Biochemist: The target is heme oxygenase (staphylobilin-producing) from Bacillales: MFAIMRSITVTEGNSHQVVERFNQADILEEQPGFVDLNIMVKQTRKGEEEVVLLFRWESEEAWKNWEKSDDHVQGHRQKAGQPKPEYVVDSTNAKYDIKAIKTGTSNITKS

The starting nanobody, numbered sequentially, is: DVQLVESGGGLVQPGGSLRLSCAASGFTLSDYNMSWFRQAPGKEREFIGAILWIGGITYYADSEKGRFTISRDNSKNTLYLQMNSLRPEDTAVYYCAADNGFASSLDKWYDYWGQGTLVTVSS

Structural biologist: All structures and binding outcomes here are computed, not measured.

Biochemist: If we swap in Ile54Val, in CDR2, does the binder hold the target any differently?

Structural biologist: Not really; predicted binding is about the same. Valine keeps isoleucine's contact with target Lys64 and adds Lys68, so a slightly smaller branched side chain seems tolerated. The starting design remains the parent.

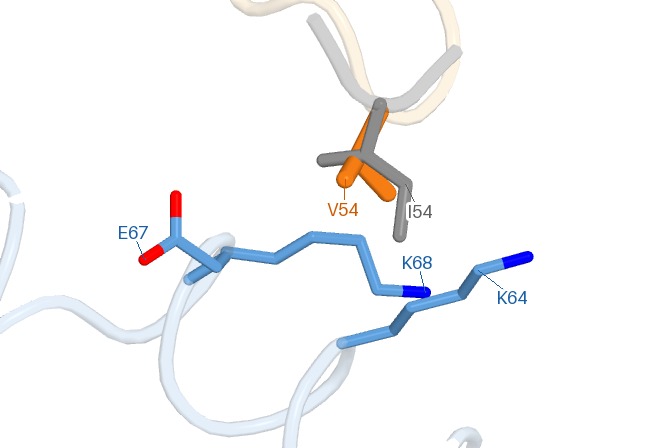
Ile54Val beside target Lys64, Glu67 and Lys68, with the old side chain gray, the new one orange and target residues blue. Here and below, any dashes link polar atoms that lie close in one sampled model; some don't hold up in repeat predictions, and the text doesn't count them.

Biochemist: I need a binder at least as good as the parent. Does Leu52Phe, in CDR2, clear that bar?

Structural biologist: Yes, it is predicted to match it. Leucine only grazes target Glu67, whereas phenylalanine rests against Val73 and His76. The added contact brings no clear advantage, and a tie leaves the parent in place.

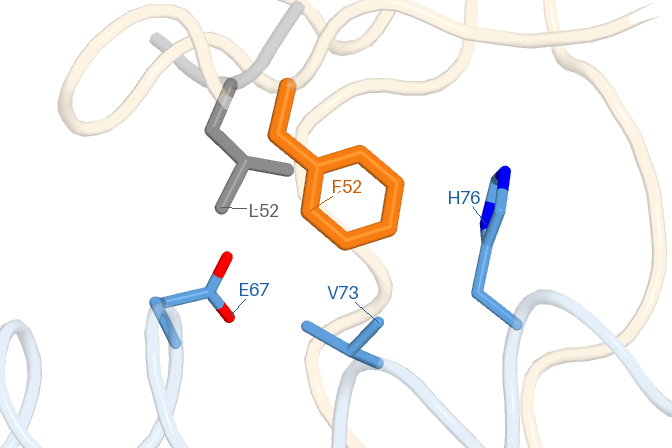
Leu52Phe with target Glu67, Val73 and His76.

Biochemist: Is binding increased, decreased or unchanged by Trp53Tyr, in CDR2?

Structural biologist: Essentially unchanged, as modelled. The smaller aromatic ring still meets target Trp63. Elsewhere, binder Phe102 trades target Ile4 and Trp63 for His76.

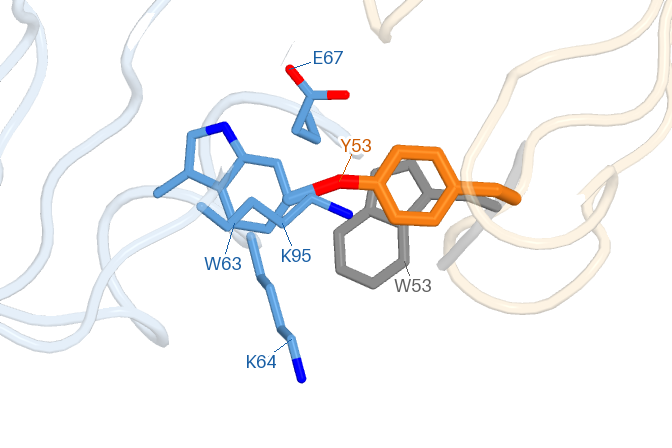
Trp53Tyr with target Trp63, Lys64, Glu67 and Lys95.

Biochemist: Does Ala103Ser, in CDR3, improve complementarity?

Structural biologist: No, predicted binding is unchanged. Alanine's methyl sits against target Phe55, while the more polar serine only brushes Glu67 and His72. That methyl contact appears dispensable.

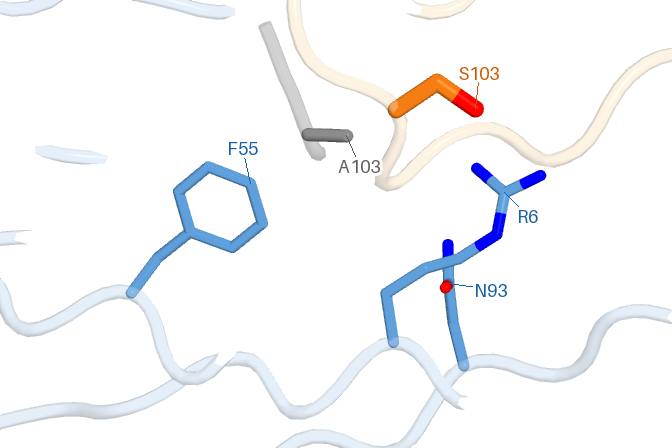
Ala103Ser with target Arg6, Phe55 and Asn93.

Biochemist: Imagine the parent with only Ile57Phe, in CDR2. How would its affinity compare?

Structural biologist: Predicted affinity is comparable. Isoleucine leans on target Lys68, which the ring scarcely reaches. Binder Asn33 gains a hydrogen bond to target Glu67 while binder Phe102 loses packing, so the changes may offset each other.

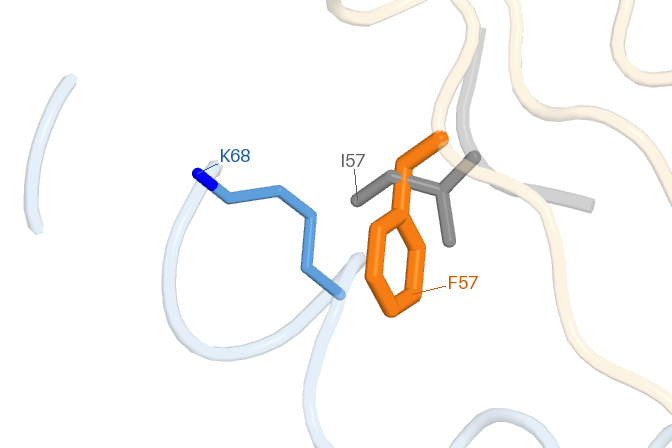
Ile57Phe with target Lys68.

Biochemist: Does swapping in Phe102Ile/Asp107Trp, both in CDR3, change the binder's hold?

Structural biologist: Not appreciably, in the prediction. Binder position 102 moves from target Ile4, Trp63 and Asn93 to Arg6 and Phe55. Tryptophan gives up aspartate's salt bridge to target Arg6 and backbone hydrogen bond to Lys79, but adds contact with Ile8 and Ser91. Packing may compensate for lost polar bonds, though neither edit is isolated.

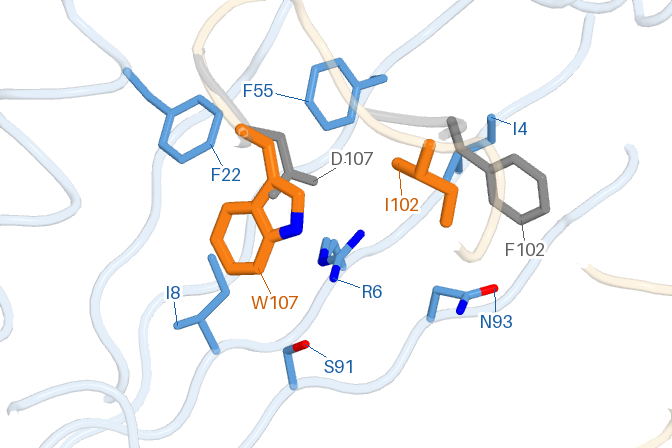
Phe102Ile/Asp107Trp with target Arg6, Ile8, Phe22, Phe55 and Ser91.

Biochemist: Is Tyr59Asn, in CDR2, at least as good as the parent?

Structural biologist: Yes, the two are computed to be about level. Tyrosine spans target Val73, His76 and Arg77, while the shorter asparagine reaches only Val73. The ring's wider coverage apparently adds little here.

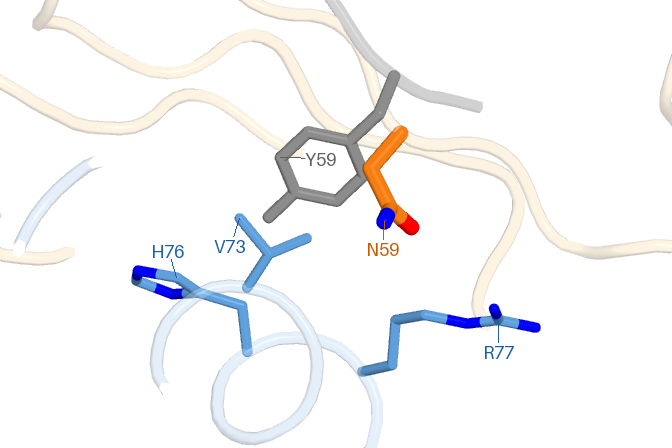
Tyr59Asn with target Val73, His76 and Arg77.

Biochemist: How would you classify the effect of Trp53Ser, in CDR2?

Structural biologist: Predicted binding is unchanged. Tryptophan's contact with target Trp63 gives way to a hydrogen bond from serine to target Glu67. With tyrosine also tolerated, this position seems permissive.

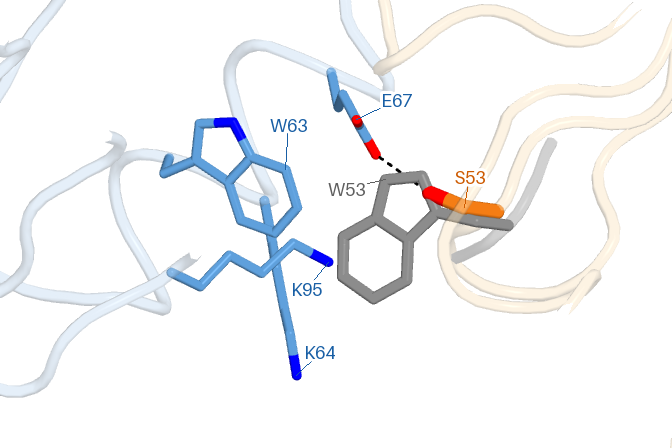
Trp53Ser with target Trp63, Lys64, Glu67 and Lys95.

Biochemist: Does Ala103Gly, in CDR3, improve the fit?

Structural biologist: Yes, predicted binding improves, and this variant becomes the parent. Alanine's packing against target Phe55 fades to light touches on Phe55, Trp66, Glu67 and His72, so the contacts don't explain the gain. Glycine may allow a backbone shape that alanine and serine both disfavor.

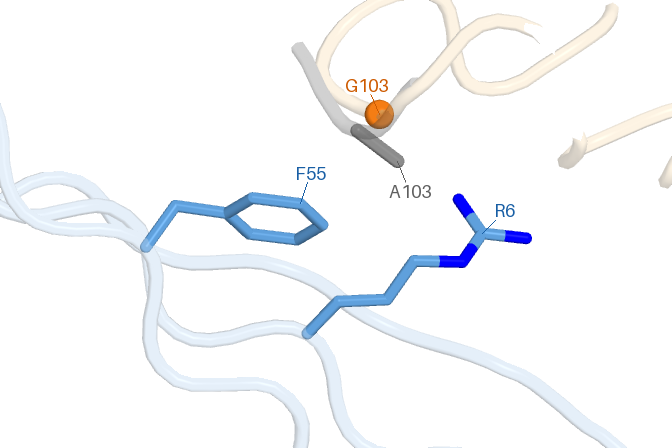
Ala103Gly with target Arg6 and Phe55.

Biochemist: Suppose a variant differs from this new parent only by Asn100Gln, in CDR3. How does its affinity compare?

Structural biologist: Expected affinity is roughly the same. Asparagine hydrogen-bonds to target Arg6, and the longer glutamine to Asn93 instead, which looks like an even exchange.

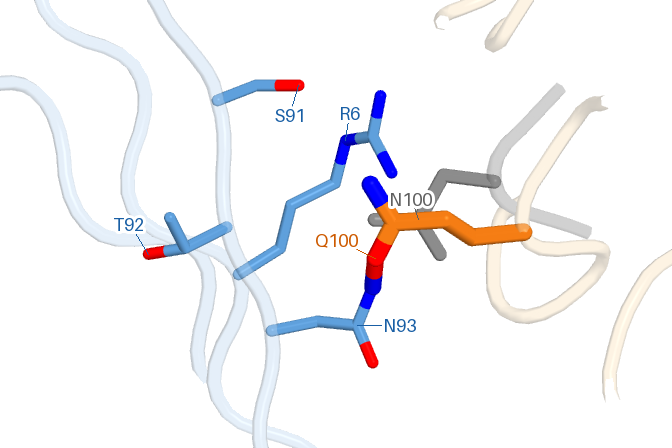
Asn100Gln with target Arg6, Ser91, Thr92 and Asn93.

Biochemist: If we put Phe102Ala into CDR3, does the grip change?

Structural biologist: Not really, as modelled. Alanine keeps contact with target Ile4 and Asn93 but loses Trp63 and Lys95. Removing the whole ring at no evident cost suggests that it contributes little overall.

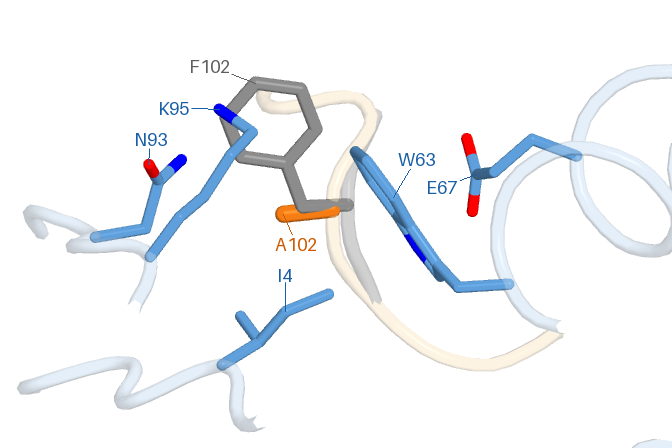
Phe102Ala with target Ile4, Trp63, Asn93 and Lys95.

Biochemist: Does Ser105Leu, in CDR3, meet the parent's standard?

Structural biologist: Yes, it is predicted to surpass it, and is carried forward alongside Ala103Gly. Serine hydrogen-bonds to target Asp26 through its backbone and side chain. Leucine instead nestles against target Trp66, His72, Gly75 and His76. Covering that ring-rich patch with a nonpolar side chain plausibly outweighs hydrogen bonds that water could also supply.

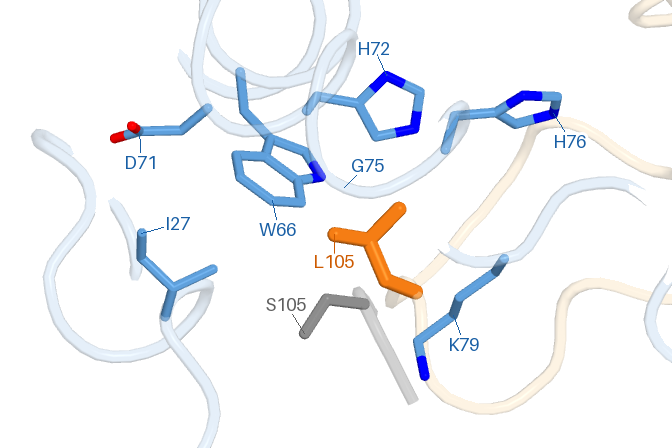
Ser105Leu with target Trp66, His72, Gly75 and His76.

Biochemist: Does Ile54Phe, in CDR2, leave binding increased, decreased or unchanged?

Structural biologist: Decreased, by prediction, so isoleucine stays. In this parent it lies along target Lys64, Glu67 and Lys68, and phenylalanine retains only the lysines. A broad, flat ring may fit among those side chains less well than a compact branched group.

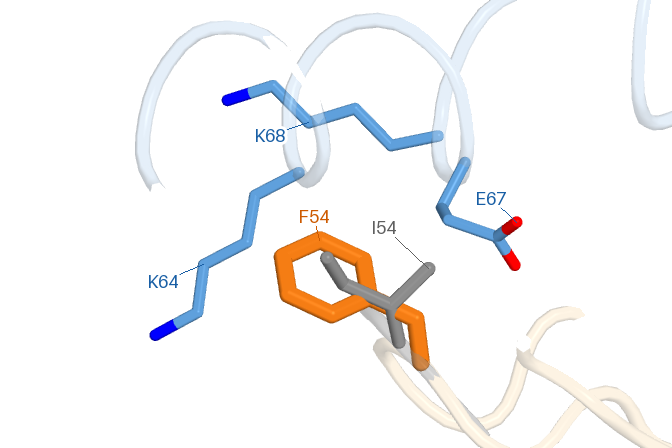
Ile54Phe with target Lys64, Glu67 and Lys68.

Biochemist: Does Leu52Met/Phe102Thr, spanning CDR2 and CDR3, improve complementarity?

Structural biologist: Yes, computed binding improves, and both edits join the parent. Flexible methionine touches target Val73 and His76, as leucine does by this stage. The small, polar threonine leaves phenylalanine's target partners, Ile4, Trp63, Asn93 and Lys95, for Arg6 and Phe55. Binder Asn100 and Gly103 gain backbone hydrogen bonds to target Asn93 and Glu67, respectively. CDR3 may be settling better, but neither edit can be credited alone.

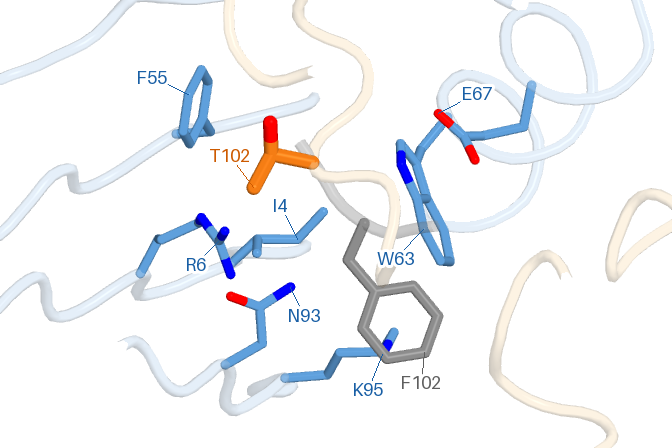
Phe102Thr with target Ile4, Arg6, Phe55, Trp63 and Asn93.

Biochemist: Picture that parent with just Ser35Phe, in CDR1. Where does its affinity land?

Structural biologist: Predicted affinity is lower, so serine stays. Serine skims target His76, and phenylalanine presses against it, but binder Asn33 and Met52 lose their own contacts with that histidine. Binder Asp99 also ends up near target Glu67, another negative charge. The ring probably crowds its neighbors, at a cost that new contacts elsewhere don't repay.

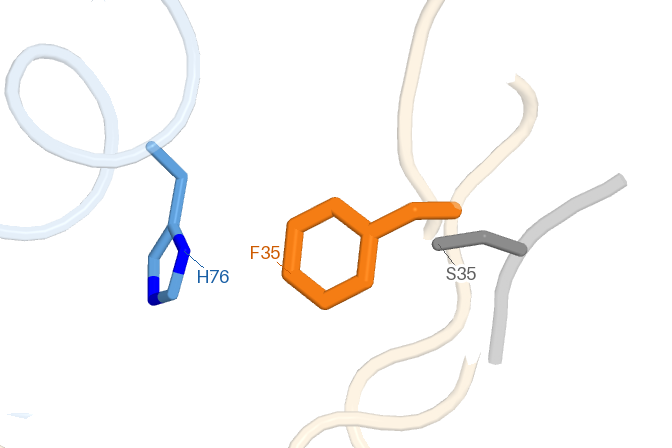
Ser35Phe with target His76.

Biochemist: With Gly101Pro in CDR3, does the binder hold on any differently?

Structural biologist: Yes, it is predicted to hold better, making this the parent. Glycine has only glancing contact with target Trp63, Glu67 and Asn93, whereas proline sits against Trp63. That contact and a stiffer loop may explain the gain, which comes even though binder Tyr59 and Asn100 lose hydrogen bonds and binder Leu105 leaves target Trp66.

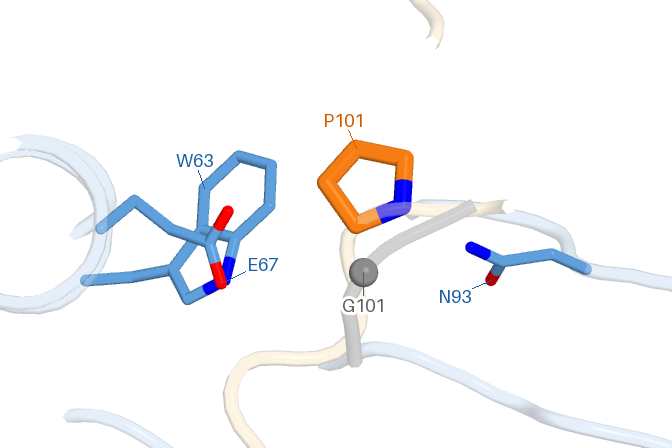
Gly101Pro with target Trp63, Glu67 and Asn93.

Biochemist: Does Ile54Pro, in CDR2, at least match that parent?

Structural biologist: No, it falls far short in the prediction and is dropped. Proline meets the same target residues, Lys64, Glu67 and Lys68, but neighboring binder Trp53 loses its hydrogen bond to target Glu67. Proline lacks a backbone NH and restricts backbone angles, so it may distort CDR2. The contacts alone hardly explain so large a loss.

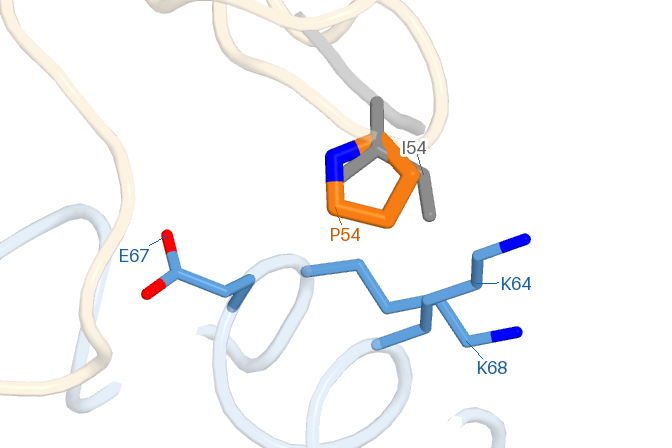
Ile54Pro with target Lys64, Glu67 and Lys68.

Biochemist: How would you classify Asn100Gln, in CDR3, on the current parent?

Structural biologist: Predicted binding is again unchanged, so asparagine stays. Both residues touch and hydrogen-bond to target Asn93. Glutamine also bonds to the backbone of target Ser91, and binder Pro101 gains a backbone bond to target Asn93, without evident benefit.

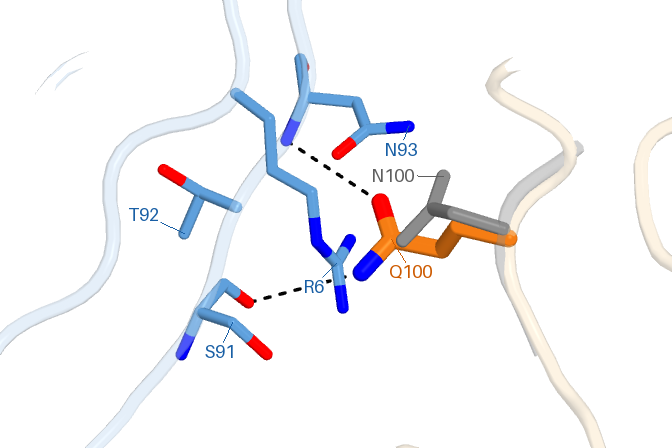
Asn100Gln with target Arg6, Ser91, Thr92 and Asn93.

Biochemist: Which design is best overall?

Structural biologist: The one carrying Leu52Met/Gly101Pro/Phe102Thr/Ala103Gly/Ser105Leu. It is predicted to bind far better than the start, and its interface is modelled with confidence. Its sequence is: DVQLVESGGGLVQPGGSLRLSCAASGFTLSDYNMSWFRQAPGKEREFIGAIMWIGGITYYADSEKGRFTISRDNSKNTLYLQMNSLRPEDTAVYYCAADNPTGSLLDKWYDYWGQGTLVTVSS

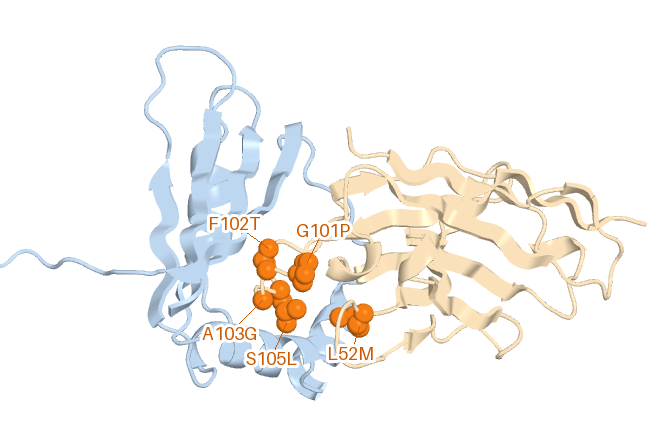
The final complex, with the target pale blue, the binder pale orange and side chains that differ from the start as orange spheres.

Biochemist: So what does this target want from a binder?

Structural biologist: The predictions favor an interface led by CDR3. Binder Asp107 and Asp111 form salt bridges with target Arg6, binder Leu106 covers target Phe22, and binder Trp109 lies among target Ile8, Arg21, Lys84, Pro85 and Val88. None of these is edited alone, so their individual worth is uncertain, and binder Asp107 can be replaced as part of a pair.

Within that loop, the favored choices are proline at 101 against target Trp63, glycine at 103 with backbone bonds to target Trp66 and Glu67, and nonpolar leucine at 105 beside target His72 and Gly75. Binder position 102 needs no aromatic ring, and threonine there is favored together with methionine at 52.

In CDR2, position 54 prefers a compact branched side chain against target Lys64, Glu67 and Lys68, while binder positions 53, 57 and 59 seem more forgiving. The predictions argue against phenylalanine or especially proline at binder position 54, and against a bulky ring at 35, where other binder residues already surround target His76.